# Editing a nanobody against a bacterial peroxiredoxin

The target is a protein annotated as a peroxiredoxin, from *Caldimonas thermodepolymerans*. The binder is a 117-residue nanobody.

Target sequence: MSQDPRELVVLVTRGTDHELSSVAFTIACGGITAGLKVTAFLTSAAVDLVRRNAADMAHVPPLDPLRQLMTDFMARGGTIIACPPCVKASGYTQADFIDGVEVAGASVIHEKFRNGAASLSF

Starting nanobody: QVQLQESGGGLVQPGGSLRLSCAASGSDFSKYEMGWYRQAPGKQRELVAAIKTNGRLIYADSVKGRFTISRDNAKNTVYLQMNSLKPEDTAVYYCTAFDIDEAETYWGQGTQVTVSS

A model of the two together, with the target as the first chain:
């Protein structure tokens, strides 16, 4: 492989009501535009962002609506990962999540950091 | 760790019916949320139906009223009854088991359903 894109990990910790959730996905989409391989890692309250219909009404103008940001992110190759202990604590299951979301532990993210990934936290 | 084996797929005409089965082995079936996902060529994998451990049912909007998920804990088997099939239902159908305690999803190998005249 001649050149893989640099990786960006975006840590998201806030729920649908917090403006930083929309900022996080706006920046994540911008990272893809900049040619980065972007992973959004969801912990704590952010696991609710990927529950079906939870983000449908979340909109922080002038940013795009949150569900649109998340859908565009995945359609453009972004990866959304929900943290298993946080998923368990929420009572959510895989079937409660929008399509395309992965459930995987922080070790996946740590390996990305060992390989030189940058990170931003929200 | 659970192993899942789907069966019952095949070729069917529009308006027809199929019943998919998924046999689970290697673990206690009752602790899993069981479900069905499907993936058509060139499309993202999507949820079709799930049955939670407390018996609650989840259906994708595209299949409500046409598909029915059920489980038989004594036989360690989950079923998907698919009625009024449309060409848009053509996909590989995957059985899933979600371990609530570990937040892990196990996937079967898939069974092909083709709806074509």
């Amino acid at each position: 492989m001649s050149q893989d894109p640099r990786e960006l990990v975006v840590l998201v910790t806030r729920g649908t009501d917090h403006e930083l959730s929309s900022v996080a996905f706006t920046i994540a989409c911008g990272g893809i535009t900049a040619g980065l391989k972007v992973t959004a890692f969801l912990t704590s309250a952010a696991v609710d962002l990927v529950r079906r219909n939870a983000a449908d009404m979340a909109h922080v103008p002038p940013l795009d609506p949150l569900r649109q940001l998340m859908t565009d992110f995945m359609a453009r190759g972004g990866t959304i990962i929900a943290c298993p202990p946080c998923v368990k604590a929420s009572g959510y299951t895989q079937a409660d999540f929008i399509d395309g979301v992965e459930v995987a532990g922080a070790s996946v993210i740590h390996e990305k950091f060992r390989n030189g990934a940058a990170s931003l936290s929200f | 760790q659970v192993q899942l084996q789907e069966s019952g797929g095949g070729l069917v005409q529009p308006g027809g019916s199929l019943r998919l089965s998924c046999a689970a082995s290697g673990s206690d079936f009752s602790k899993y949320e069981m479900g069905w996902y499907r993936q058509a060529p060139g499309k993202q994998r999507e949820l079709v139906a799930a049955i939670k451990t407390n018996g609650r049912l989840i259906y994708a909007d595209s299949v409500k009223g046409r598909f029915t998920i059920s489980r038989d804990n004594a036989k360690n088997t989950v079923y998907l009854q698919m009625n009024s099939l449309k060409p848009e239902d053509t996909a590989v159908y995957y059985c899933t088991a979600f371990d609530i305690d570990e937040a892990e999803t196990y996937w079967g190998q898939g069974t092909q359903v083709t709806v074509s005249s």

The target's site combines helical residues (Pro84, Val87, Lys88, Gln94, Ala95, Asp96), loop residues (Arg52, Tyr92, Thr93, Asp99, Gly100) and Val103 on a strand. Numbering runs sequentially along each chain and follows no antibody scheme.

Every structure and binding outcome here comes from computation, and none is measured. Each trial edits the parent, meaning the best nanobody so far, and is compared with it.

## Trial 1: F98W + A103L

Both edits enlarge CDR3 side chains. The binder's Phe98 rests against target Thr93 and Gln94, and its Ala103 against target Pro84 and Val87.

The pair is predicted to weaken binding greatly. No reliable pose emerges, so the new contacts are unknown. Leucine may be too large for the alanine's place, but this trial cannot separate the edits.

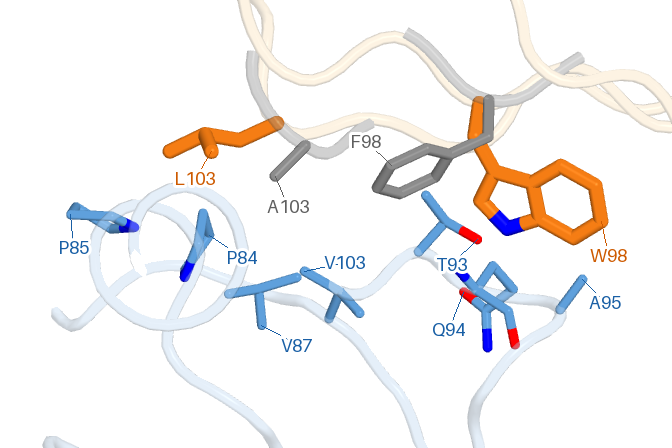
F98W + A103L overlaid on the parent's pose near target Pro84, Val87, Thr93 and Gln94, with old side chains gray, new ones orange and target residues blue. In every panel, a dashed line is a polar contact in that particular model; some don't hold up in repeat predictions, and the text doesn't count them.

## Trial 2: K52Y + T105Y

The binder's Lys52, in CDR2, hydrogen-bonds to target Thr93 and forms a salt bridge with target Asp96. Its Thr105, in CDR3, hydrogen-bonds to target Gln94.

Two tyrosines here are expected to reduce affinity sharply, and the model cannot place the variant with confidence. Tyrosine has no positive charge to offer target Asp96, which may explain part of the loss.

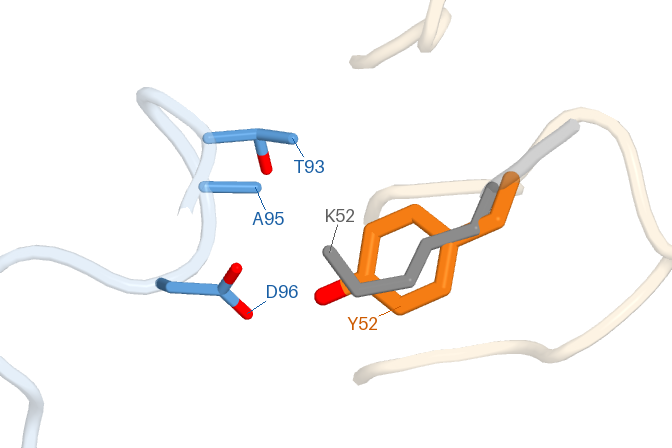
K52Y overlaid on the parent's pose, with target Thr93, Ala95 and Asp96.

## Trial 3: K52R + D101E + A103E

Arginine replaces the lysine paired with target Asp96. Glutamates replace the binder's Asp101, which has a backbone hydrogen bond with target Lys88, and its Ala103.

This combination is predicted to destabilize the complex severely, leaving the pose uncertain. Arginine preserves the charge, whereas Glu103 would bring an acid up to the nonpolar target Pro84 and Val87. That mismatch is a plausible cause, though it is not isolated.

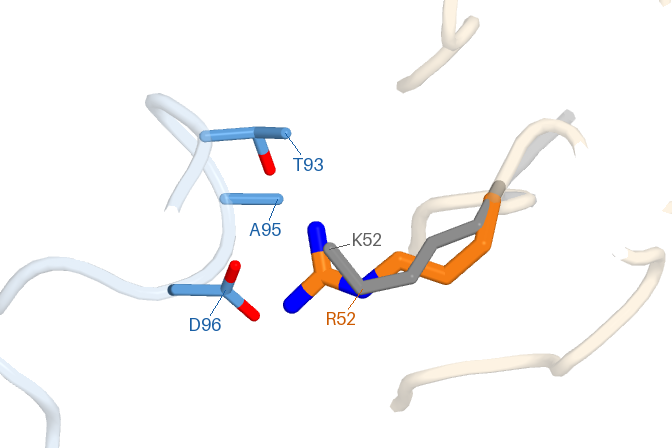
K52R superimposed on the parent's pose beside target Thr93, Ala95 and Asp96.

## Trial 4: I58F + F98Y + D101S

The binder's Ile58, in CDR2, lies against target Ala95 and becomes aromatic. Its Phe98, over target Thr93 and Gln94, gains a hydroxyl, and its Asp101, beside target Lys88, loses its charge.

A large drop in affinity is expected. Without a dependable structure, crowding at target Ala95, a poorly accommodated hydroxyl and lost attraction to target Lys88 all remain possible.

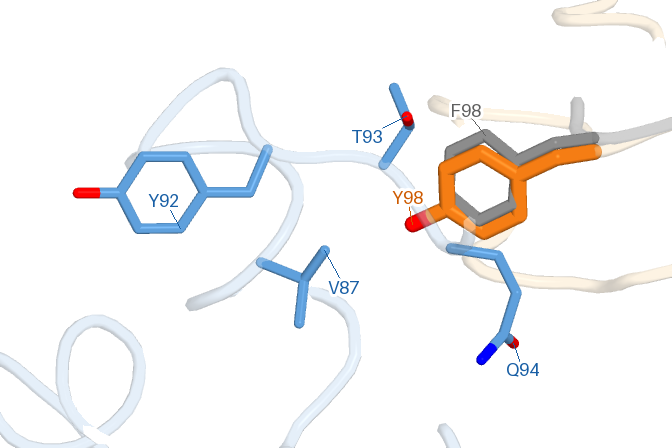
F98Y laid onto the parent's pose among target Val87, Tyr92, Thr93 and Gln94.

## Trial 5: K52L + I58L

Leucines replace the binder's Lys52, partner of target Thr93 and Asp96, and its Ile58, which contacts target Ala95.

The variant is predicted to weaken binding greatly and has no trustworthy pose. Leucine can make neither of the lysine's polar interactions, so their loss is the likelier cause, although the altered branching at 58 may contribute.

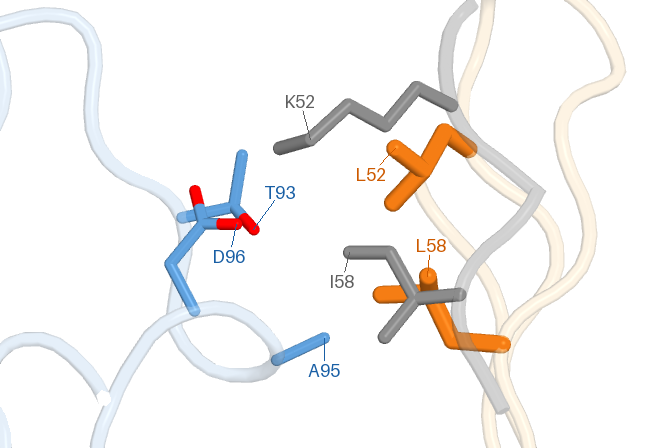
K52L + I58L with target Thr93, Ala95 and Asp96.

## Trial 6: A103T

This single edit adds a methyl and a hydroxyl to the binder's Ala103, which sits against target Pro84 and Val87.

Threonine is expected to reduce affinity, and the pose again becomes uncertain. This time the loss belongs to one position. The spot probably has little room beyond a methyl group, which would also fit the results with leucine and glutamate. The parent remains the starting nanobody.

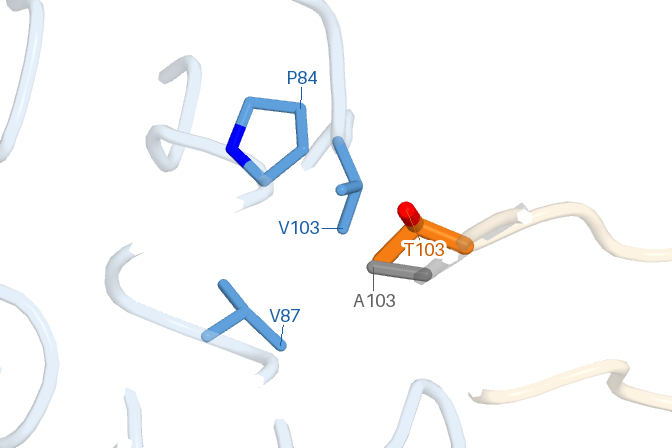
A103T beside target Pro84, Val87 and Val103.

## Trial 7: F98M + I100F

Methionine replaces the binder's Phe98, which covers target Thr93 and Gln94. Phenylalanine replaces its Ile100, a CDR3 residue that only grazes target Lys88 and Thr93.

Together they are predicted to destabilize the complex markedly. No convincing pose is found. A flexible methionine may cover the surface less well than a flat ring, or the new ring at 100 may disturb the loop.

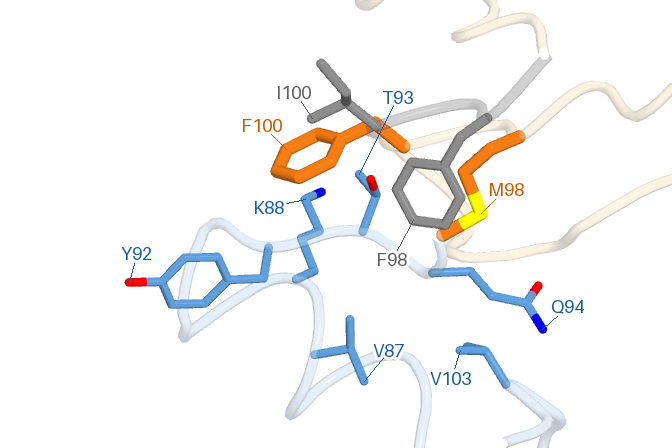
F98M + I100F near target Val87, Lys88, Thr93 and Gln94.

## Trial 8: D101W + A103V

The binder's Asp101, bonded through the backbone to target Lys88, becomes tryptophan. Its Ala103, against target Pro84 and Val87, becomes valine.

The change is expected to reduce affinity steeply, with no reliable placement on the target. Valine is shaped like threonine but lacks the hydroxyl, so the result is consistent with a size limit at 103. The bulky tryptophan could also be responsible.

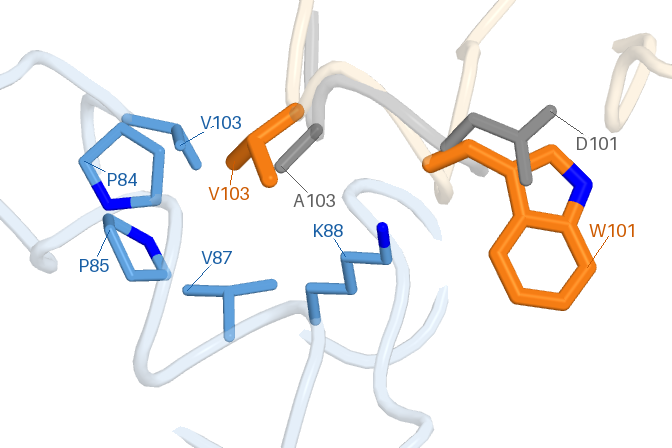
D101W + A103V overlaid on the parent's pose near target Pro84, Val87 and Lys88.

## Trial 9: K52R

Arginine alone now replaces the binder's Lys52, with its hydrogen bond to target Thr93 and salt bridge to target Asp96.

The edit is predicted to strengthen binding and is carried forward. The binder's Arg52 keeps both interactions, although its Glu33 loses a hydrogen bond to the backbone of target Ala95. The contacts do not explain the gain by themselves, but arginine's broad guanidinium group may reach both partners more comfortably. The loss in trial 3 therefore probably comes from one or both glutamates.

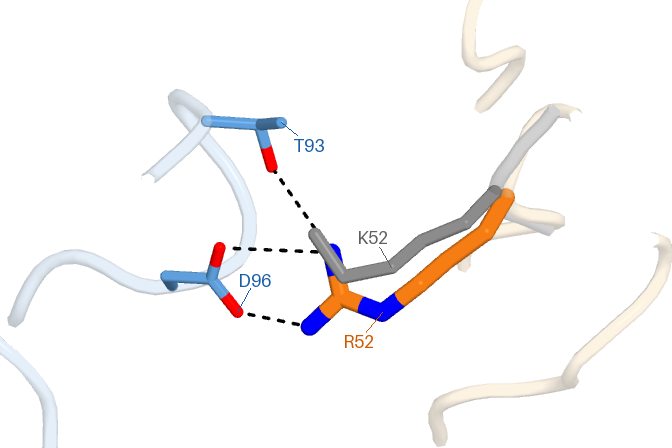
K52R with target Thr93 and Asp96.

## Trial 10: F98W + I100T + T105L

All three edits lie in CDR3. The binder's Phe98 contacts target Thr93 and Gln94, its Ile100 brushes target Lys88 and Thr93, and its Thr105 hydrogen-bonds to target Gln94.

The set is expected to enhance affinity, and this variant becomes the parent. Trp98 keeps the old contacts and also reaches target Val87 and Val103. Thr100 stays marginal, Leu105 trades the hydrogen bond for packing against target Gln94, and the binder's framework Gln44 now meets target Asp99.

Wider nonpolar coverage is a likely reason, though no edit can take sole credit. Since tryptophan can be accommodated at 98, A103L becomes the main suspect in trial 1.

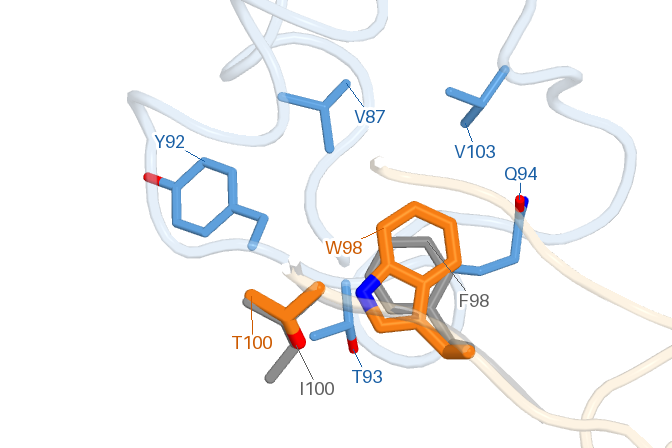
F98W + I100T among target Val87, Thr93, Gln94 and Val103.

## Trial 11: E33I + I58M + D101N

The binder's Glu33, in CDR1, both hydrogen-bonds to target Thr93 and packs against it. Its Ile58 now only skims target Ala95, while its Asp101 retains the backbone bond with target Lys88.

These edits are predicted to weaken binding severely, and the pose is unresolved. Isoleucine cannot make glutamate's side-chain hydrogen bond, which may matter, but the other two edits cloud the interpretation.

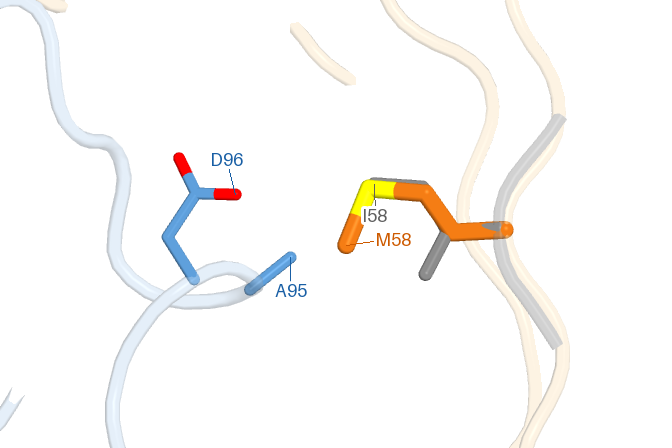
I58M laid onto the parent's pose beside target Ala95 and Asp96.

## Trial 12: E33Y + A50G

Tyrosine replaces the binder's Glu33 at target Thr93. Glycine replaces its Ala50, a CDR2 residue in faint contact with target Ala95.

The pair is predicted to destabilize the complex greatly and yields no credible pose. Tyrosine can hydrogen-bond, but its rigid ring probably cannot reproduce glutamate's geometry. Glycine may also loosen the binder locally.

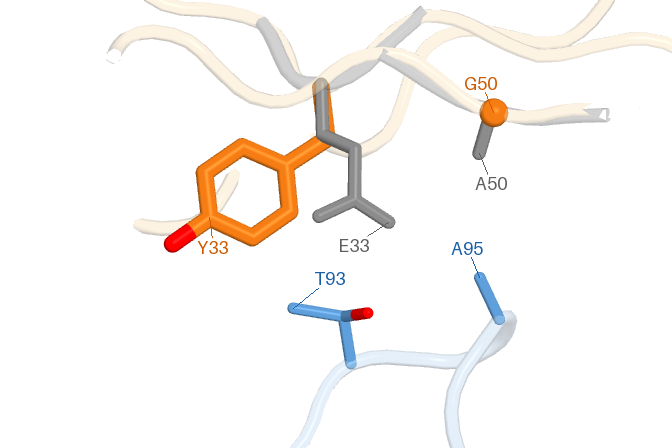
E33Y + A50G superimposed on the parent's pose with target Thr93 and Ala95.

## Trial 13: R56E + E104R

These edits reverse the charges of the binder's Arg56 in CDR2 and Glu104 in CDR3. Neither residue has a lasting contact with the target.

The exchange is expected to enhance affinity, and both edits pass into the parent. The new residues make no consistent target contact either, so direct contacts cannot explain the gain. Net charge is unchanged, but its redistribution might affect loop shape or longer-range electrostatics.

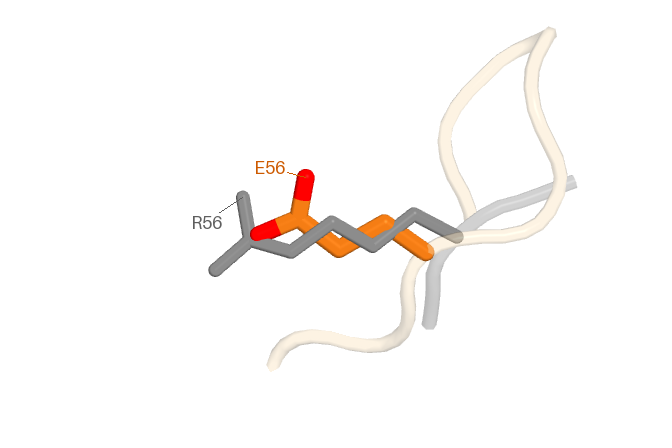
R56E, with no target residue close enough to be drawn.

## Trial 14: E33S

Serine shortens the binder's Glu33, which lies against target Thr93 and hydrogen-bonds to it.

This one edit is predicted to weaken binding greatly. Ser33 hardly reaches target Thr93, and renewed packing of the binder's Ile58 on target Ala95 does not compensate. A polar group alone seems insufficient, and glutamate's reach, its charge or both probably matter.

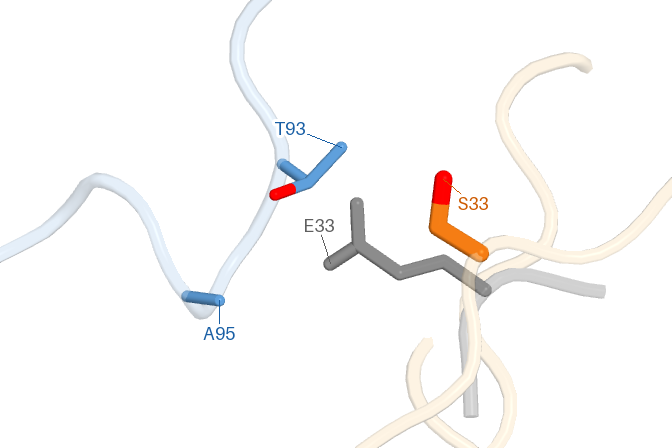
E33S near target Thr93 and Ala95.

## Trial 15: E33R + I58L + L105T

The binder's Glu33, at target Thr93, reverses charge. Its Ile58, lightly touching target Ala95 and Asp96, becomes leucine, and its Leu105, against target Gln94, reverts to threonine.

A major reduction in affinity is expected, and the pose is unreliable. Arginine is long but cannot accept a hydrogen bond as a carboxylate does. It may also repel the binder's own Arg52, which contacts the same threonine. The other edits may add to the loss.

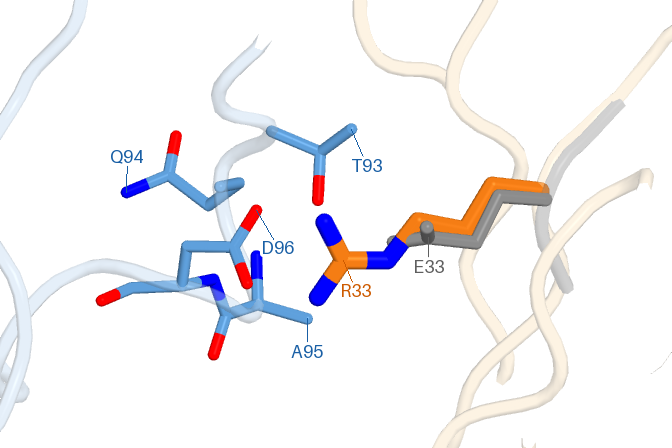
E33R overlaid on the parent's pose near target Thr93, Gln94, Ala95 and Asp96.

## Trial 16: E33D + D101L + L105S

Aspartate shortens the binder's Glu33, at target Thr93, by one carbon. Leucine replaces its Asp101, now only just touching target Lys88, and serine replaces its Leu105 at target Gln94.

The trio is predicted to destabilize the complex heavily, with no dependable pose. Aspartate keeps the charge but may fall short of target Thr93, while serine offers less packing surface than leucine. The individual effects cannot be separated.

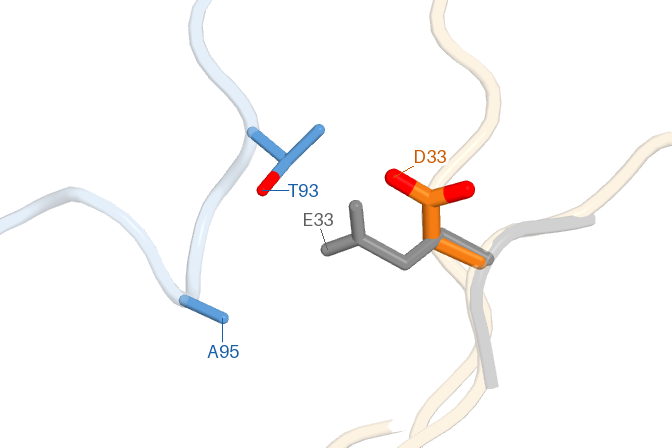
E33D beside target Thr93 and Ala95.

## What this target wants from a binder

The best design comes from trial 13 and carries K52R + R56E + F98W + I100T + E104R + T105L. It has a confidently modelled interface and is predicted to bind far more strongly than the starting nanobody.

Final nanobody: QVQLQESGGGLVQPGGSLRLSCAASGSDFSKYEMGWYRQAPGKQRELVAAIRTNGELIYADSVKGRFTISRDNAKNTVYLQMNSLKPEDTAVYYCTAWDTDEARLYWGQGTQVTVSS

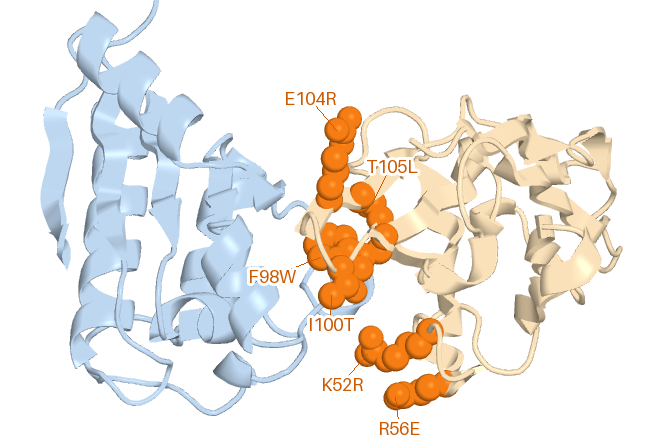
The final complex, with the target pale blue, the binder pale orange and side chains that differ from the start as orange spheres.

The predictions favor a precise polar fit around target Thr93. The binder's Glu33 and Arg52 both hydrogen-bond to it, and the arginine also pairs with target Asp96. Single edits support glutamate over serine at 33 and arginine over lysine at 52.

In CDR3, they favor a broad aromatic side chain at 98, covering target Val87, Thr93, Gln94 and Val103, and a small alanine at 103, against target Pro84 and Val87. Leucine at 105 suits target Gln94, although its support, like that for Trp98 and Thr100, comes from a combined edit. The Glu56 and Arg104 pair is favored for reasons the contacts do not reveal.

The framework contributes too. The binder's Leu47 rests on target Arg52 and Ala95 and has a backbone hydrogen bond with target Asp99. That aspartate also meets the binder's Gln44 and lies near the like charge of its Glu46. None of these positions is tested.

The predictions argue against replacing the binder's Glu33, removing its positive charge at 52 or enlarging its Ala103. Variants that change its Ile58 or Asp101 also fare poorly, but always alongside other edits, so the case for keeping those two is less certain.